The target was a bacterial TfoX N-terminal domain-containing protein.

Target sequence: MPYNENLAKRVRAELESHKAIAEIKMFGGLCFTLRGHMIVGVLKDDLMVRLPKENDEEILKEPCVRPMDFTGRRMRGLYFVRPTGTKTRSALKKWIVRCSAYVARLPPKV

Starting minibinder: QKLLRLIKKMMRKVLDEYKKNLGTEKGAFAYSQYQINEDMFESLMENDPDIKKAMDEFRKAMKKLQ

Every structure and outcome here was predicted, with no input from binding measurements.

The first mutant, Leu44→Ser in the binder's second helix, scored far below the starting design. Leu44 had rested against the target's Met75, and with serine there the model could not place the binder reliably. A small polar side chain was probably a poor partner for the greasy methionine, so leucine stayed.

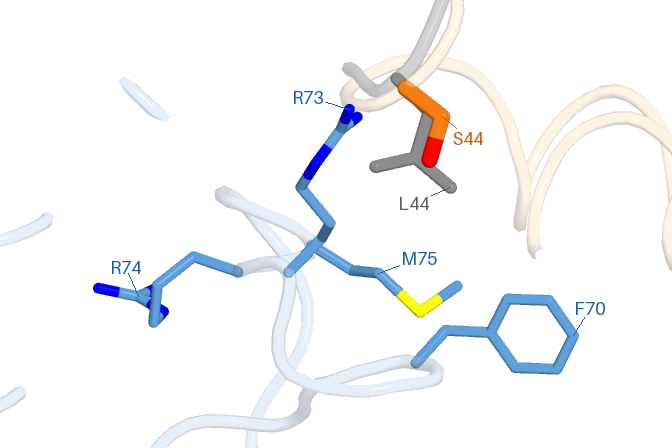
Leu44→Ser laid onto the earlier pose, with the old side chain in gray, the new one in orange, and target Phe70, Arg73, Arg74 and Met75 in blue. The close-ups each come from a single predicted structure, whose polar contacts are dashed; some don't hold up in repeat predictions, and the text doesn't count them.

With Leu3→Tyr and Glu46→Trp together, predicted affinity fell sharply. Leu3, in the first helix, had touched the target loop at Phe70, Thr71 and Arg73, while Glu46, in the second, had formed a salt bridge with target Lys53. No convincing complex emerged. Crowding at the loop or the lost charge pair could have been responsible, and neither mutation was kept.

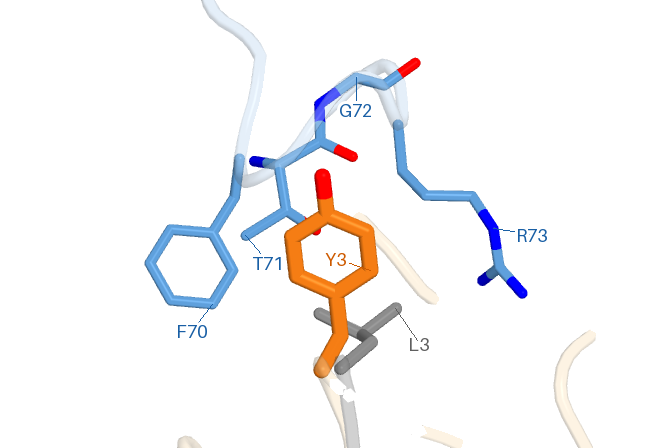
Leu3→Tyr superimposed on the earlier pose, beside target Phe70, Thr71, Gly72 and Arg73.

Glu42→Tyr plus Ser43→Glu, both in the second helix, made the design much less likely to bind, by the model. Glu42 had paired with target Arg50 and Lys53, and Ser43 had hydrogen-bonded to the backbone of target Arg76. The mutant's placement was uncertain. Tyrosine could not replace the negative charge, and glutamate may have been too long for serine's spot, but the effects were not separated.

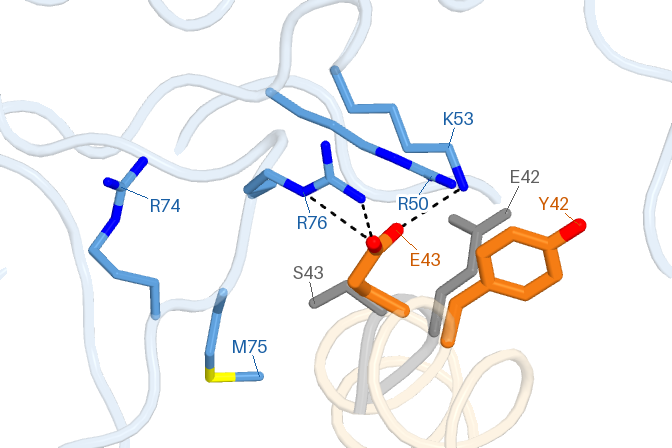
Glu42→Tyr and Ser43→Glu, with target Arg50, Lys53 and Arg76.

Leu3→Thr raised predicted affinity by a large margin. Like leucine, threonine lay against target Phe70 and Arg73, but its hydroxyl also allowed a hydrogen bond to Thr71. Elsewhere, binder Tyr31 gained a hydrogen bond to the backbone of target Val110, and binder Leu44 reached target Phe70. A compact polar residue may have let the binder settle more closely against this partly polar loop. This mutant became the working design.

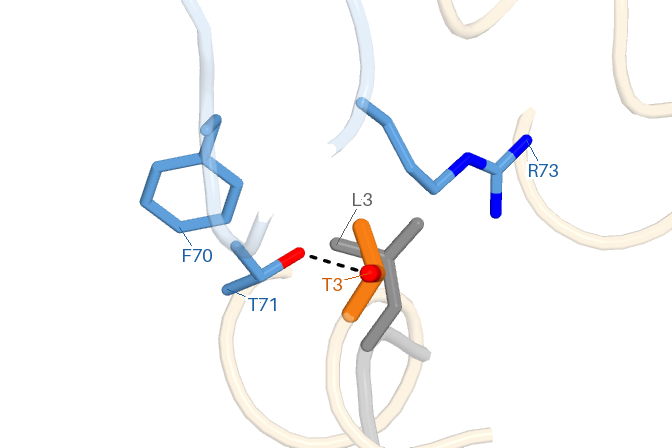
Leu3→Thr next to target Phe70, Thr71 and Arg73.

Asn37→Leu, in the second helix, scored above that working design. Asparagine had only grazed target Met26, whereas leucine made contact with both Met26 and Phe27, nonpolar neighbours that presumably favored a hydrocarbon side chain. The first helix adjusted too: Thr3 and Leu6 now leaned on target Thr71 instead of Phe70, and Thr3 directed its hydrogen bond to the Thr71 backbone. Leu37 was carried forward alongside Thr3.

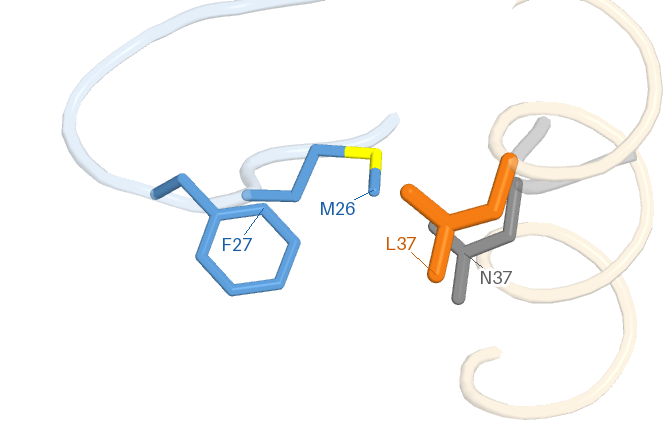
Asn37→Leu beside target Met26 and Phe27.

Predicted affinity dropped steeply with Met40→His. From the second helix, methionine had reached into a hydrophobic cluster of target Met38, Phe70 and Leu78, and the histidine mutant had no dependable binding mode. The likely difficulty was fitting a rigid, polar ring where a flexible, nonpolar chain had been. The working design kept Met40.

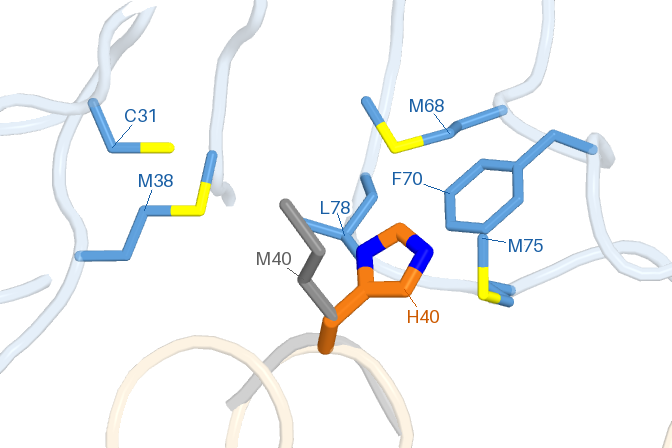
Met40→His laid onto the earlier pose, among target residues including Met38, Phe70 and Leu78.

The second-helix pair Gln35→Asp and Glu46→Tyr scored far below the working design. Asp35 preserved glutamine's contact and backbone hydrogen bond with target Lys109. Tyr46, however, gave up the salt bridge to target Lys53 and found no lasting partner, and binder Thr3 and Leu6 shifted back toward target Phe70. The missing salt bridge was the most visible explanation, although aspartate is also a poorer helix former than glutamine and may have contributed.

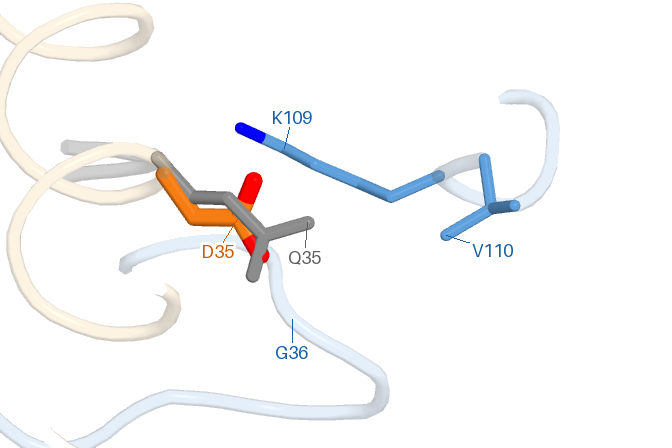
Gln35→Asp with target Gly36, Lys109 and Val110.

By the model, a mutant carrying Ile36→Met and Asp39→Trp was far less likely to bind. Both positions sat mid-interface on the second helix. Ile36 had nestled among target Ile24, Met26, Cys31, Thr33 and Met38, while Asp39 had hydrogen-bonded to the Met38 backbone and formed salt bridges with target Arg50 and Lys109. The model offered no trustworthy arrangement afterward. Losing isoleucine's branched shape, trading an acid for a bulky ring, or both might have explained it.

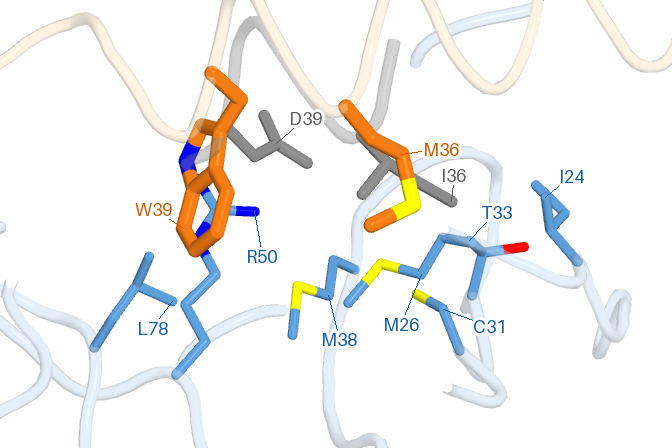
Ile36→Met and Asp39→Trp, with target Ile24, Met26, Cys31, Thr33, Met38, Arg50 and Leu78.

Phe29→Leu left predicted affinity essentially unchanged. Phenylalanine, early in the second helix, had touched target Ile24 and Lys25. Leucine held on to Ile24 alone, and binder Glu38 picked up a salt bridge with target Lys109. The aromatic ring therefore seemed dispensable, but with no clear gain the working design retained Phe29.

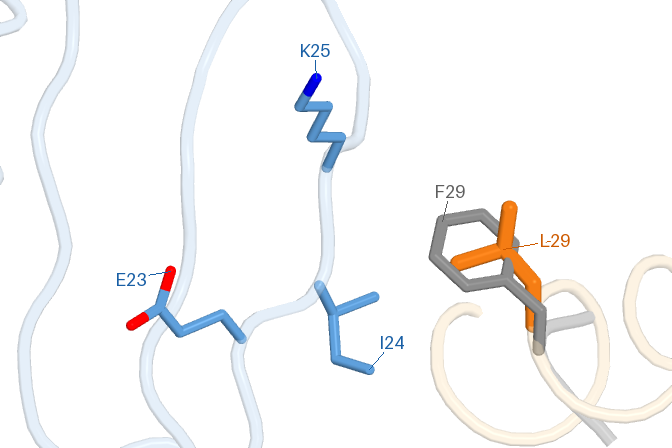
Phe29→Leu near target Glu23, Ile24 and Lys25.

Leu44→Gly produced a large fall in predicted affinity. Leucine's contacts with target Arg73 and Met75 disappeared, and binder Thr3 and Leu6 moved toward target Phe70. Gly44 did form a hydrogen bond between its own backbone and that of target Arg76, but this apparently did not compensate. Since serine had also fared badly, the position seemed to need nonpolar bulk, and perhaps leucine's stronger preference for a helix.

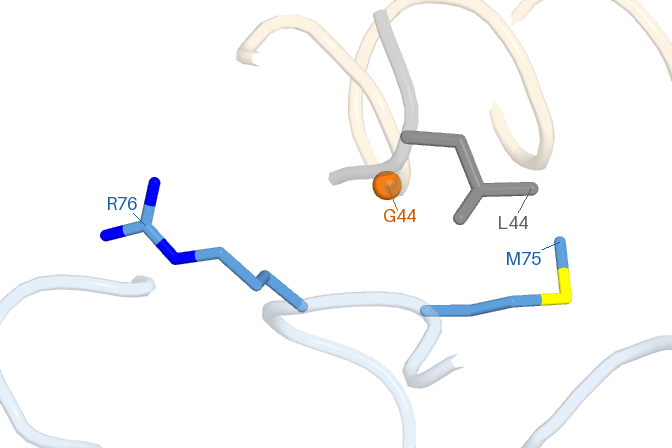
Leu44→Gly, with the earlier binder laid onto the new pose beside target Met75 and Arg76.

When Gln33→Trp was combined with Glu46→Asn, the mutant scored far below the working design. Gln33, in the second helix, had lain against target Met26 and hydrogen-bonded to the backbone of target Lys25. Tryptophan may have been too large to do the same, and neutral asparagine could not reproduce Glu46's salt bridge with target Lys53. The modelled complex was too uncertain to show which mattered more.

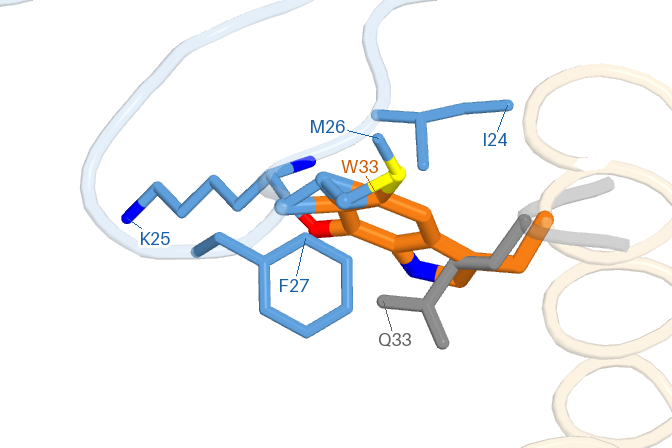
Gln33→Trp alongside target Ile24, Lys25, Met26 and Phe27.

The Asp39→Glu mutant was about as likely to bind as the working design, according to the model. Glutamate maintained the salt bridges to target Arg50 and Lys109 and the hydrogen bond to the Met38 backbone, adding another to target His37. Binder Leu6 and Val14 gained contacts with target Phe70 and Phe27, respectively, but binder Glu42 lost its pairing with Arg50. The site appeared to accept either length of acid, and Asp39 stayed.

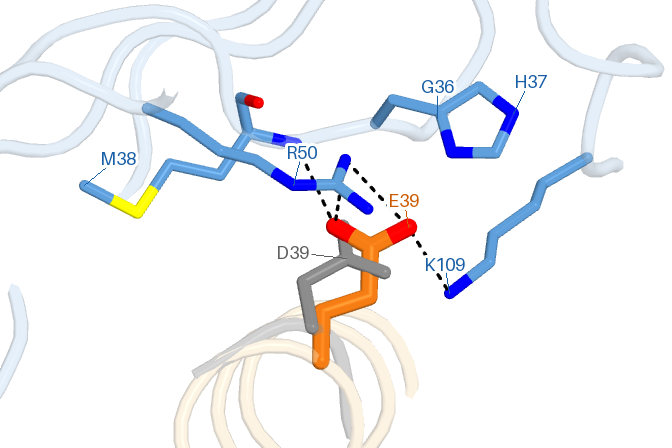
Asp39→Glu with target His37, Met38, Arg50 and Lys109.

At the same position, Asp39→Tyr sent predicted affinity far down. Tyrosine hydrogen-bonded to target Arg50 and lay against it and Leu78, but aspartate's salt bridges and its bond to the target's Met38 backbone were gone. Binder Thr3 and Leu6 also slid toward target Phe70. Set beside the glutamate result, this suggested that the site needed a carboxylate, which can satisfy a backbone amide and nearby positive charges at once.

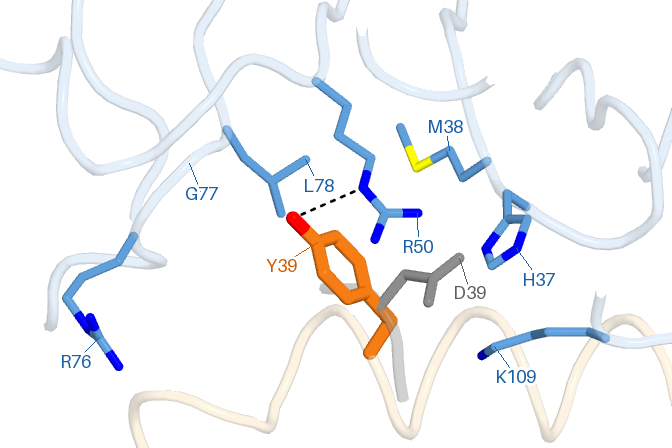
Asp39→Tyr among target residues including Met38, Arg50, Leu78 and Lys109.

Met10→Val with Gln33→Val scored much lower than the working design. Met10 had stretched from the first helix to target Phe27 and Phe70, whereas valine scarcely reached Phe27. Val33 still touched target Met26 but could not hydrogen-bond to the Lys25 backbone. Binder Met40 also lost contact with target Phe70, while Thr3 and Leu6 moved onto it. Either shortened side chain could have been costly, and the pair did not reveal which.

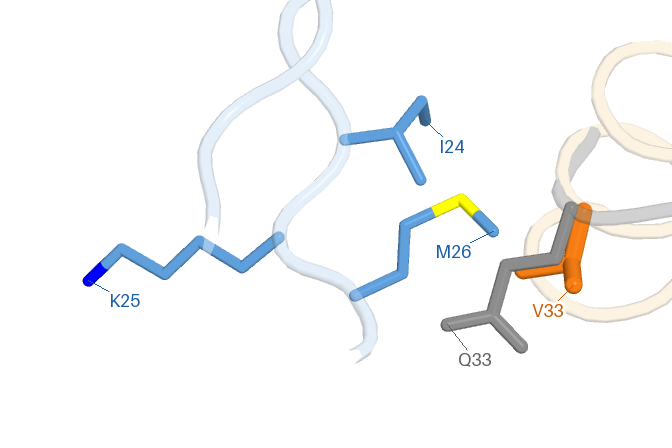
Gln33→Val next to target Ile24, Lys25 and Met26.

Predicted affinity held about steady with Phe29→Glu and Ser32→Arg. Both second-helix positions touched target Ile24 before and after, and only position 29's contact with target Lys25 was lost. Glutamate and arginine can offer their hydrocarbon stems to a neighbour while leaving their charges in water, which may be why they were tolerated. Neither was carried forward.

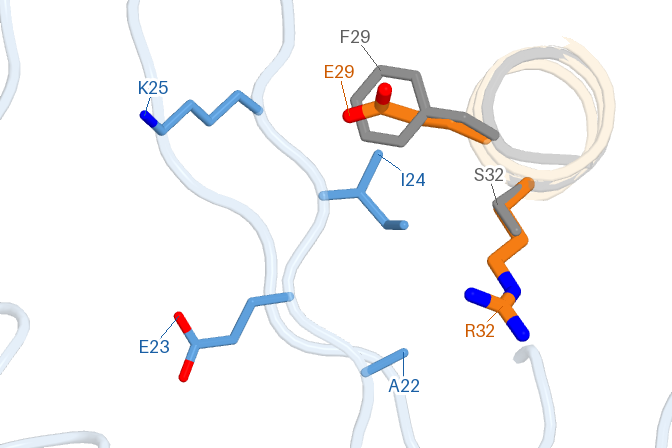
Phe29→Glu and Ser32→Arg, with target Ala22, Glu23, Ile24 and Lys25.

Ser32→Gly together with Asn47→Glu made the design more likely to bind, by the model. Asn47, at the end of the second helix, had lacked a consistent partner, but glutamate formed salt bridges with target Arg73 and Arg76. Glycine largely withdrew from target Ile24, while binder Gln33 gained contact with that residue and binder Gln35 with target Gly36. Charge pairing was a plausible source of the rise, although neither mutation was tested alone. Both entered the working design.

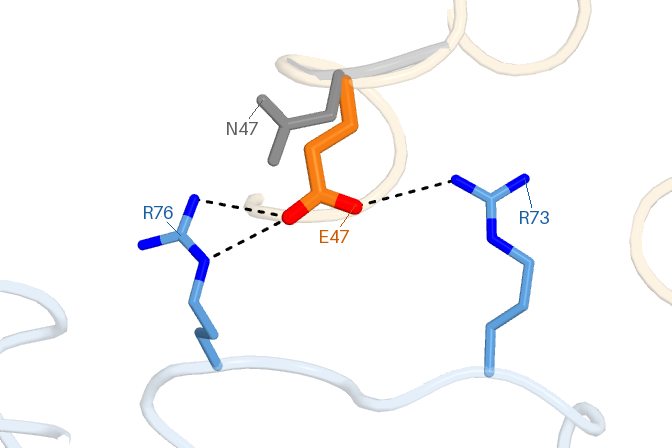
Asn47→Glu with target Arg73 and Arg76.

Gln33→Phe and Asp39→Pro together scored far below the updated working design. Gln33 had been contacting target Ile24, Met26 and the Lys25 backbone, and Asp39 had been engaging target Met38, Arg50 and Lys109. The model could not settle on a position for this mutant. Neither new side chain could supply the old hydrogen bonds, and proline removed a charge and might also have kinked the helix. Both were discarded.

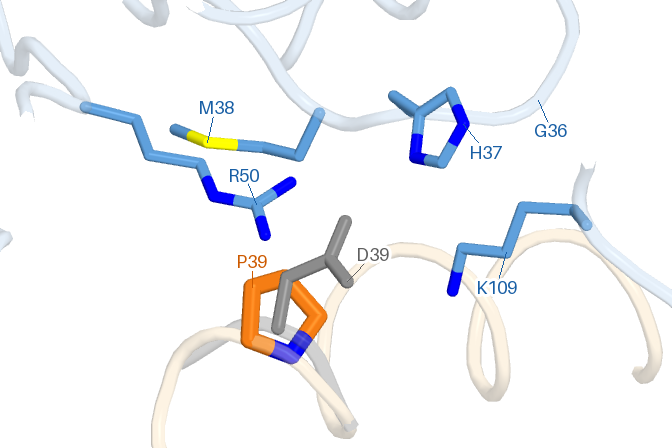
Asp39→Pro beside target Gly36, His37, Met38, Arg50 and Lys109.

The best design of the series carried Leu3→Thr, Ser32→Gly, Asn37→Leu and Asn47→Glu. It scored far above the start, and its interface was predicted with confidence.

Its sequence: QKTLRLIKKMMRKVLDEYKKNLGTEKGAFAYGQYQILEDMFESLMEEDPDIKKAMDEFRKAMKKLQ

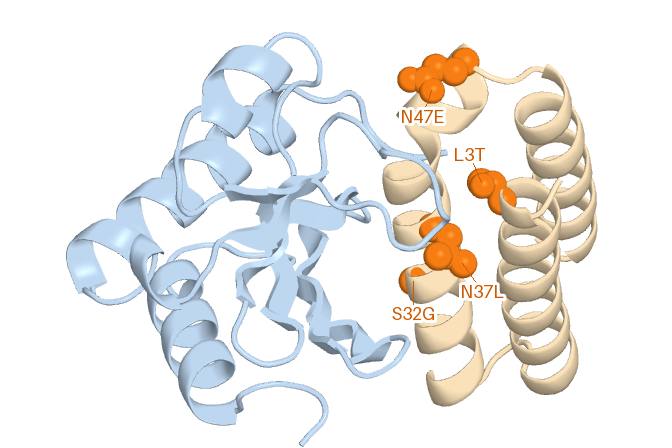
The whole complex, with the target in pale blue, the binder in pale orange, and side chains that differ from the start as orange spheres.

Overall, the predictions favored a binder whose second helix combined a nonpolar face with well-placed acids. Binder Ile36 and Leu37 covered the target patch around Met26, while binder Met40, Phe41 and Leu44 met the surface formed by target Met38, Phe70, Thr71, Met75 and Leu78. From the first helix, Met10 reached target Phe27 and Phe70, and position 3 did much better with a small, hydrogen-bonding threonine than with leucine.

Against the target's basic residues, the model preferred aspartate or glutamate at binder position 39, facing Arg50 and Lys109. The best design also had glutamates at 42 and 46 near target Lys53, and Glu47 and Asp48 near target Arg73. Binder Gln33 and Ser43 supplied hydrogen bonds to the target backbone, whereas positions 29 and 32 accepted varied side chains.

The changes the predictions most clearly argued against were shrinking Leu44 to serine or glycine, putting histidine at 40, and exchanging the acid at 39 for an aromatic ring. Aromatics at 3, 33, 42 and 46 also looked risky, though they appeared only in double mutants, so their individual costs remained uncertain.